# Designing a minibinder for an Rrf2 family regulator

The target is an Rrf2 family transcriptional regulator from Planctomycetota.

Target sequence: MSILLSRSCEYAIQSILYIASMGNDTPVQQREISKTLNIPSPFLGKILQSLVHSKILVSQKGKSGGFLLVKPAKEIYLYEIMKIVEGDNFLEGCFLGFPGCNDDAPCPLHNHWKKAKENILELLKKSNLEELSKGLESKIREIAKLCNISGEK

Starting binder sequence: RNSENWEDFIMMVEIAYELYEENGNSDEAIDYLEFQIDQFEDDDDEDIQLMVELLRELLAYFQQ

Computed backbone of the complex, before any changes:
């Protein structure tokens, strides 16, 4: 569970990194993503639909269908995904949770949190899916093992 | 596995209803249900096909 991201955004990023890791040659089905990453299928469907509507993914119908990236993974950045799922309010608000915290009425951590947010956003804006999916191949395999899939036939 | 498909169907009903309430109209609920039907309608599993039939009934409800 991410400490910065909603569950929706967490699942969206994991799903799209999984799709990117598959090389974008073969469509990846919703049930494959759900099963591999242990994401509830109906919730994943809502997330994938939003990514299709935002033109990050394309959906192909039929038994050989599934999801593909609309453009090369190296041209898609984490910031784009987070903006689609979290909206423009990502990292909005006070680190300590006080209402009305702003530059004119700051809490003691406001300026430090502002700088931290800027660094986080910079990281997200320079992180593309190709680099991330290659760097996370072992982590994705580890997650598949940890999901403790009781494979009764 | 009927219980997993039933739980999925119930969750899809909840999601469709939330979309309806959030937007004050059926458009996004219809879009969501059509999207889910598209993902599952070609699955050979009998329980999945039953779920798809139930989703089609729910879709018709929102299209009234």
């Amino acid at each position: 569970m991410s400490i910065l991201l909603s569950r929706s955004c967490e699942y969206a990023i994991q799903s799209i990194l999984y799709i990117a890791s598959m090389g974008n040659d073969t469509p990846v089905q919703q049930r494959e993503i759900s099963k591999t990453l242990n994401i509830p299928s109906p919730f994943l469907g809502k997330i994938l639909q939003s990514l299709v509507h935002s033109k990050i993914l394309v959906s192909q119908k039929g038994k050989s269908g599934g999801f593909l990236l609309v453009k090369p993974a190296k041209e898609i950045y984490l910031y784009e995904i987070m903006k689609i799922v979290e909206g423009d309010n990502f990292l909005e608000g006070c680190f300590l949770g006080f209402p009305g915290c702003n530059d004119d009425a700051p809490c003691p951590l406001h300026n430090h949190w502002k700088k931290a947010k800027e660094n986080i956003l910079e990281l997200l804006k320079k992180s593309n899916l190709e680099e991330l999916s290659k760097g996370l191949e072992s982590k994705i395999r580890e997650i598949a093992k940890l999901c403790n899939i009781s494979g009764e036939k | 596995r009927n219980s997993e498909n039933w739980e999925d169907f119930i969750m899809m009903v909840e999601i469709a209803y939330e979309l309806y309430e959030e937007n004050g109209n059926s458009d996004e609920a219809i879009d969501y249900l059509e999207f889910q039907i598209d993902q599952f309608e070609d699955d050979d599993d009998e329980d999945i096909q039953l779920m798809v039939e139930l989703l089609r009934e729910l879709l018709a409800y929102f299209q009234q």

All structures and binding outcomes here are computational estimates, and none has been measured.

## The target's prolines and its K61 loop

What happens with M11Q, in the binder's first helix?

Prediction: The candidate ranks worse, and the starting design remains the incumbent. M11 rests against the target's P40 and P42, whereas with glutamine the model cannot place the binder reliably. Proline rings offer a nonpolar surface, which probably suits methionine better than a polar amide.

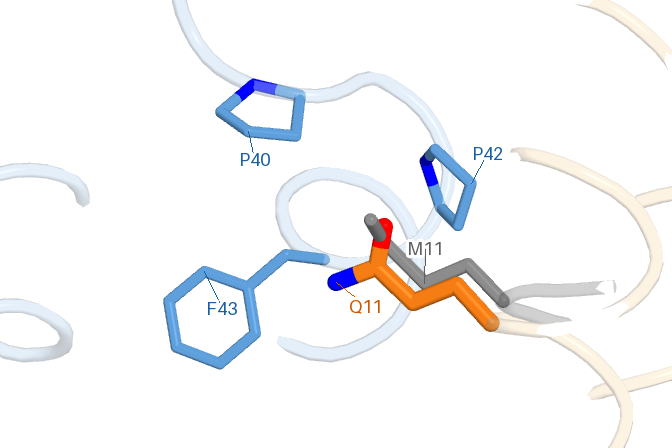
M11Q beside target P40, P42 and F43, with the old side chain in gray, the new one in orange and target residues in blue. Throughout, dashed lines are the polar contacts of just the one model drawn; only those that persist from model to model count as bonds in the text.

Does D38E, which lengthens an acidic side chain in the binder's second helix, make a difference?

Prediction: It is predicted to bind better and becomes the incumbent. Both aspartate and glutamate lie against the target's K61 and form a salt bridge with it, so the contacts alone do not explain the gain. The extra methylene may let the charges meet more comfortably.

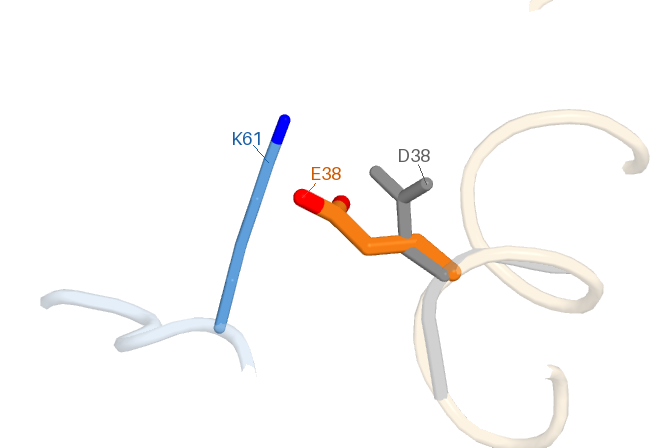
D38E beside target K61.

What about E38I and F40I together, both in the second helix?

Prediction: This candidate is far less likely to bind, by the model. In the incumbent, E38 pairs with target K61, while F40 only grazes target Q30 and S41. The double mutant has no dependable bound arrangement. Removing the lysine's charged partner is a plausible cause, although two β-branched residues could also strain the helix.

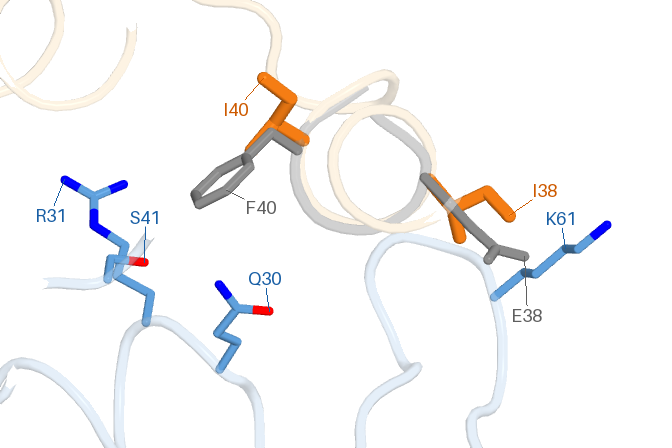
E38I and F40I with target Q30, R31, S41 and K61.

How does the binder fare with I10L in its first helix and D42Y in the loop after its second?

Prediction: It ranks better, and both mutations join D38E in the incumbent. Position 10 has no consistent target contact before or after. D42 only brushes the target's G62 and K63, but tyrosine settles against them, and binder Q39 gains contact with target Q30. A flat ring suits the exposed backbone at a glycine, though a contribution from I10L cannot be excluded.

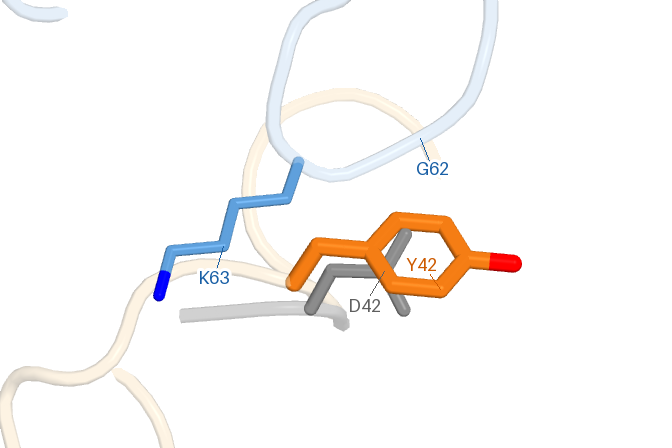
D42Y beside target G62 and K63.

## The binder's second helix

What follows from pairing E38W with F40S?

Prediction: The pair is expected to hurt badly, so the incumbent stays. Tryptophan spreads over target Q60, K61, G62, G65 and G66 and hydrogen bonds to the G62 backbone, but the K61 salt bridge disappears. Serine gives up the contact that F40 now makes with target Q30. Elsewhere, binder F35 leaves target L48 and V52, while the first helix gains contacts with target K46. The binder seems to shift, and the new contacts apparently cannot replace the old.

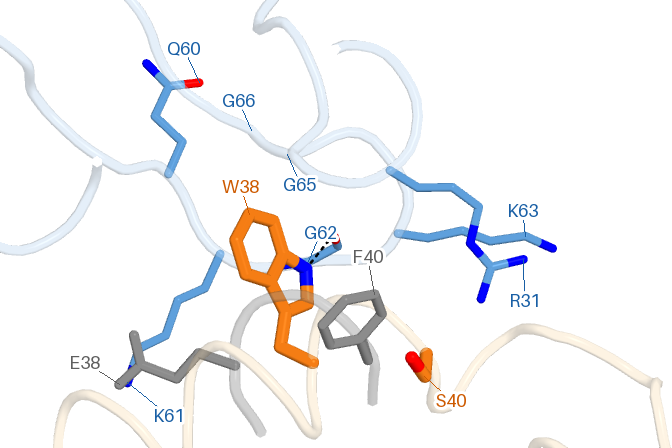
E38W and F40S with target R31, Q60, K61, G62, K63, G65 and G66.

Suppose the mutations are F35M in the second helix and D44T in the following loop?

Prediction: The candidate ranks far worse and is dropped. F35 nestles among the target's L48, Q49, V52 and F67, whereas methionine keeps only Q49 and F67. Threonine loses the salt bridge from D44 to target K63, and binder Q39 parts from target F67. Either the poorer hydrophobic fit or the missing charge could be responsible.

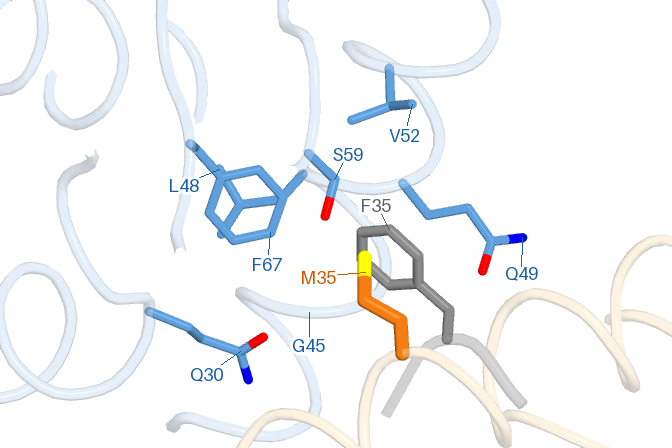
F35M among target residues including L48, Q49, V52 and F67.

What does Q39R do on its own, one helical turn past binder F35?

Prediction: It is predicted to diminish binding sharply and is not kept. Like glutamine, arginine lies against target Q30 and F67 and hydrogen bonds to S59, so the local contacts offer no explanation. Binder D44 does lose its salt bridge to target K63. Perhaps an added positive charge is unwelcome near this lysine-bearing loop.

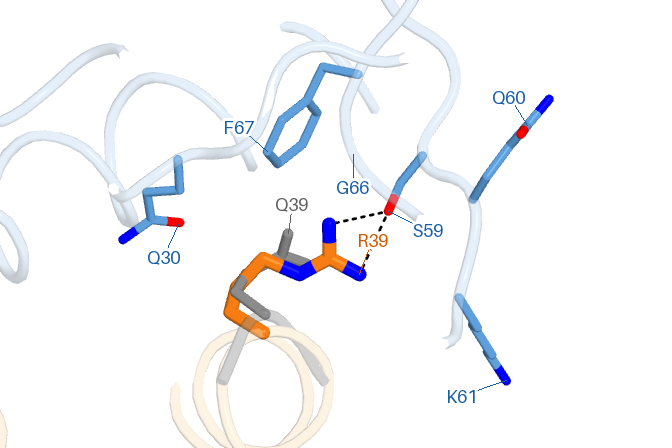
Q39R with target residues including Q30, S59, K61 and F67.

And F35Q, which exchanges an aromatic ring for an amide?

Prediction: The mutant is predicted to bind far worse than the incumbent. Glutamine still touches target F67 and makes hydrogen bonds to Q30 and the G45 backbone, but abandons L48, Q49 and V52. Other contacts rearrange too, with binder M11 leaving target P40 and binder E38 losing its salt bridge. This single mutation isolates position 35, and suggests that hydrogen bonds are a poor substitute for covering this largely hydrophobic patch.

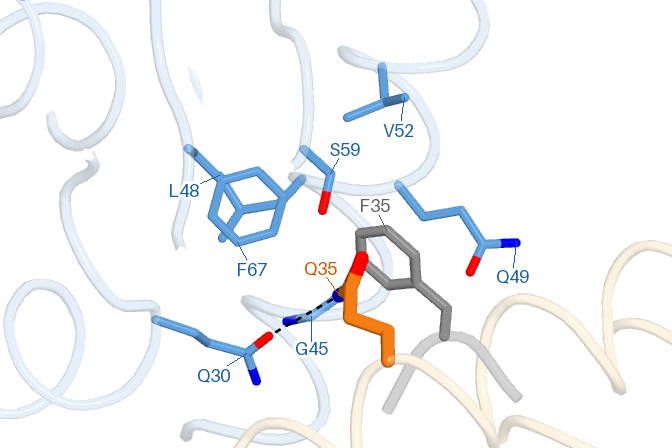
F35Q with target Q30, G45, L48, Q49, V52, S59 and F67.

## Around the target's P42 and K46

How does M11W, a bulkier hydrophobic residue in the first helix, compare?

Prediction: It ranks far worse, and methionine stays. Tryptophan contacts the same target prolines, P40 and P42, and binder F40 even gains contact with target R31. These contacts do not account for the drop. Since glutamine also ranks worse here, the site may need a side chain that is both nonpolar and flexible.

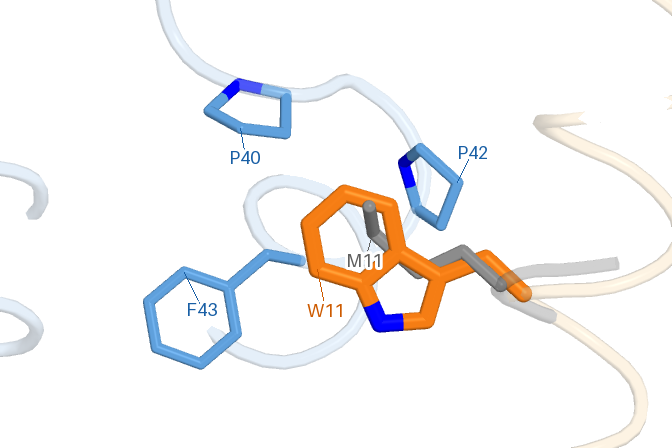
M11W beside target P40, P42 and F43.

What comes of D8G in the first helix, combined with D45M in the loop?

Prediction: Binding is much less likely, by the model, and neither mutation is kept. D8 leans on target P42, which glycine hardly reaches. D45 forms a salt bridge with target R31 in the incumbent, while methionine finds no lasting partner. Glycine also tends to destabilize helices, so lost packing, lost charge and a looser fold are all possible causes.

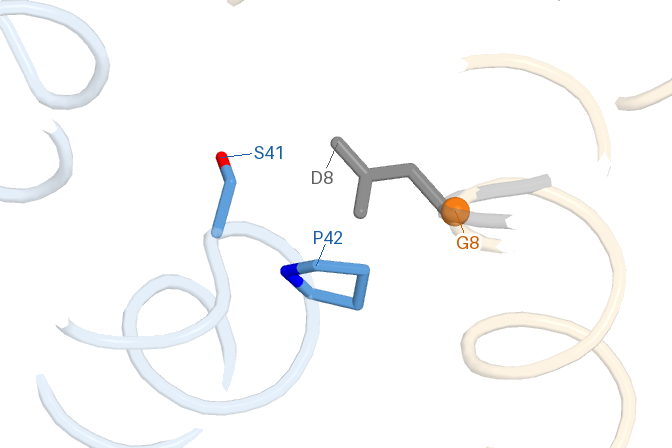
D8G beside target S41 and P42.

Where does a candidate with L19S in the first helix and Y42R in the loop land?

Prediction: It ranks far worse than the incumbent. L19 has only a glancing contact with target K46, and serine has no consistent one. Arginine merely skims target K61, G62 and K63, giving up the tyrosine's close fit against G62 and K63. A positive charge near two lysines is probably unfavorable, but serine may share the responsibility.

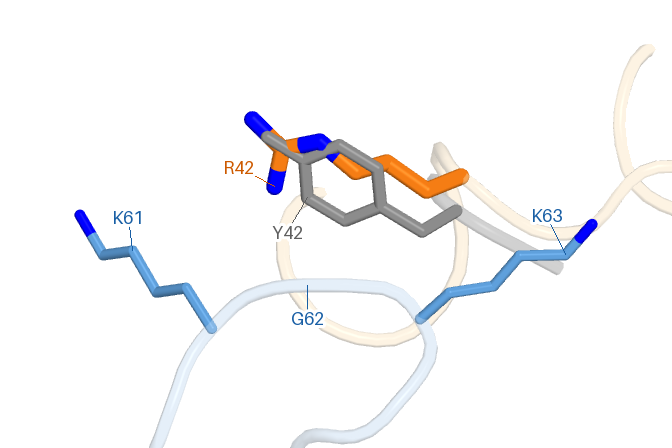
Y42R beside target K61, G62 and K63.

What is the effect of two conservative mutations, M11L and Y32F, in the first and second helices?

Prediction: Together they are expected to hurt, and the incumbent stands. Leucine holds on to target P42 but loses P40. Phenylalanine still lies along target K46, yet lacks the hydroxyl with which tyrosine can hydrogen bond to the P42 backbone. Each mutation removes something specific, and this candidate cannot tell us which loss matters more.

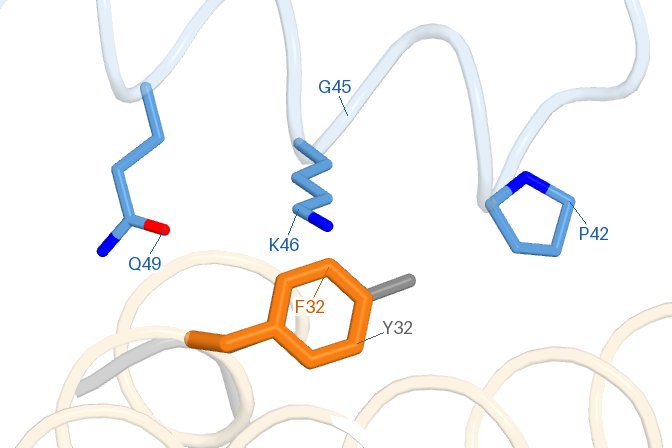
Y32F with target P42, G45, K46 and Q49.

## The target's glutamines and basic side chains

What if F40T, at the end of the second helix, is made alone?

Prediction: The candidate is predicted to bind worse, so F40 stays. Threonine does not maintain the ring's contact with target Q30, and binder F35 slips away from target V52. F40 may help seat the whole helix, a reading consistent with the earlier candidates carrying isoleucine or serine here.

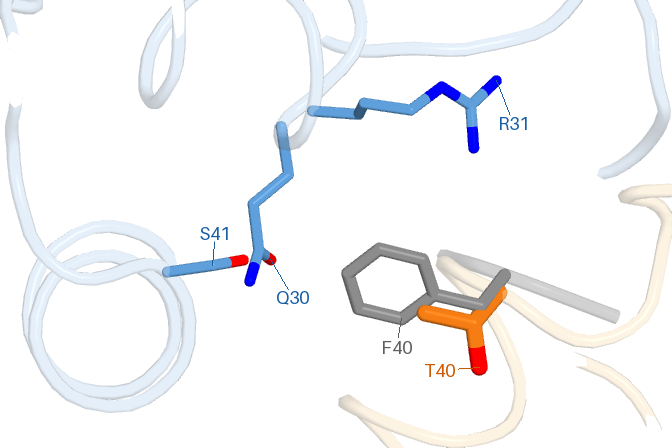
F40T beside target Q30, R31 and S41.

How do D31Y and E38Q, which neutralize two acids in the second helix, play out?

Prediction: They are predicted to diminish binding greatly and are discarded. Tyrosine trades a backbone hydrogen bond with target Q49 for packing against it, and binder Y32 also comes to touch Q49. Q38 stays against target K61 and hydrogen bonds to S59, but cannot form a salt bridge. Every candidate lacking an acid at binder position 38 ranks far worse, which points to the charge, although each carries a second mutation.

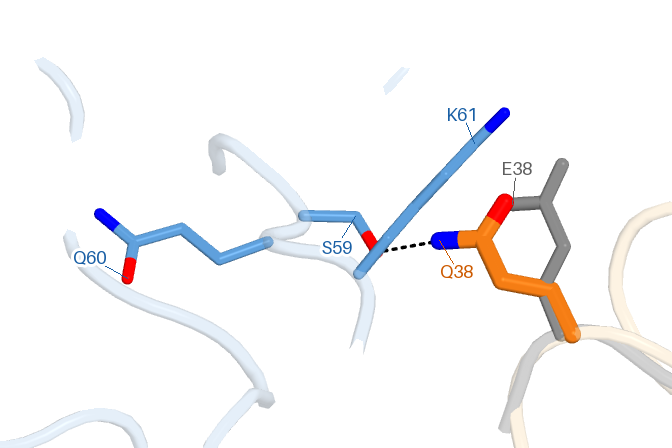
E38Q beside target S59, Q60 and K61.

What should we expect from L19M in the first helix with D43L in the loop?

Prediction: The candidate ranks about the same, and the incumbent is retained. Methionine makes fuller contact with target K46 than L19 does, while L43 replaces a salt bridge to target R31 with packing. Binder F35 loses target V52, and binder D44 loses its pairing with target K63. Lysine and arginine have nonpolar stems, so contact with those may offset the losses.

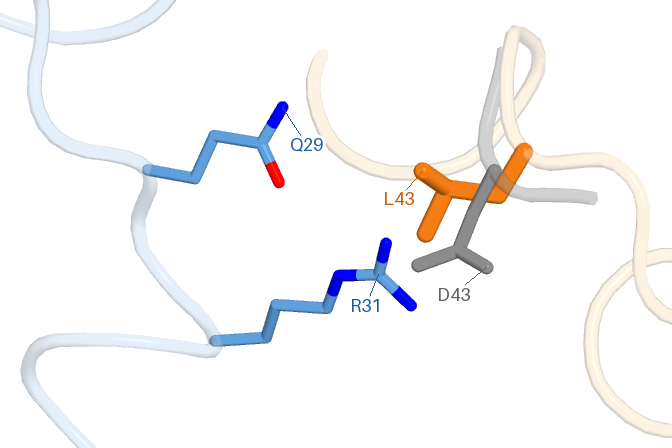
D43L beside target Q29 and R31.

What happens when two neighbors in the second helix change, as F35N and Q36M?

Prediction: This pair ranks far worse and is set aside. Asparagine leaves the hydrophobic patch and only brushes target Q49 and K61. Methionine forfeits the hydrogen bond from Q36 to target Q30 for faint contacts nearby. Binder E38 loses its salt bridge, and binder Q39 loses target F67. As in the other F35 mutants, target Q49 switches from binder D31 to E28, suggesting that the ring helps hold the helix in register.

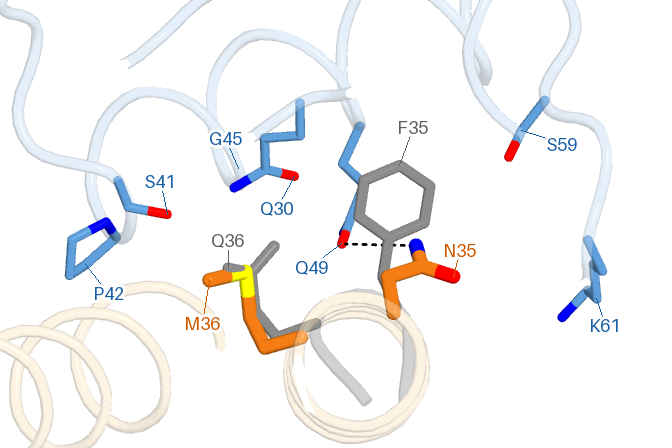
F35N and Q36M with target residues including Q30, G45, Q49 and K61.

How does the first helix respond to two new charges, V13R and L19D?

Prediction: The pair is predicted to boost binding, and this candidate becomes the incumbent. Position 13 makes no sustained target contact as either valine or arginine. Where L19 only grazes target K46, aspartate forms a salt bridge with it. That pairing is the most visible explanation, but L19D is never tested alone, and V13R may act through the binder's own fold.

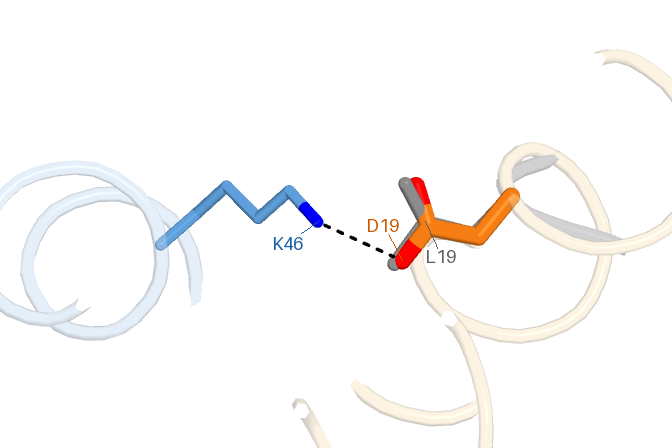
L19D beside target K46.

## The whole interface

The best design carries I10L, V13R, L19D, D38E and D42Y. It ranks far better than the starting design, and its interface is modelled with confidence.

Final binder sequence: RNSENWEDFLMMREIAYEDYEENGNSDEAIDYLEFQIEQFEYDDDEDIQLMVELLRELLAYFQQ

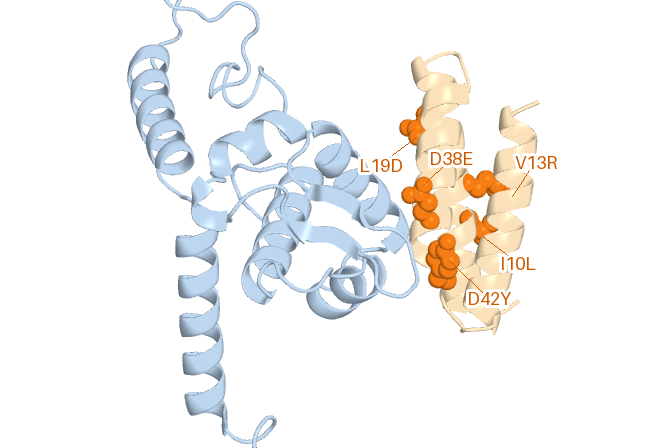
The final complex, with the target in pale blue, the binder in pale orange and side chains that differ from the start as orange spheres.

What, then, does this target want from a binder? The predictions favor a second helix anchored by an aromatic residue, F35, against target L48, Q49, V52 and F67. Around it, binder Y32, Q36 and Q39 supply hydrogen bonds to the target's P42 backbone, Q30 and S59 respectively, while binder F40 sets a ring against Q30. On the first helix, a slender nonpolar M11 spans target P40 and P42, with binder D8, M12 and I15 also gathered around P42.

At the edges, the predictions favor acids facing the target's basic residues: binder D19 with K46, E38 with K61, D43 with R31 and D44 with K63. Glutamate is preferred to aspartate at position 38. A tyrosine at binder position 42, lying over target G62 and K63, also appears favorable, though the evidence for it and for D19 comes from paired mutations.

The predictions argue against replacing the rings at binder positions 35 and 40, putting a polar or very bulky residue at 11, removing the acid at 38, or bringing arginine near the target's K61 loop. New contacts seem to be worth little when they come at the cost of the hydrophobic anchor or the salt bridges around it.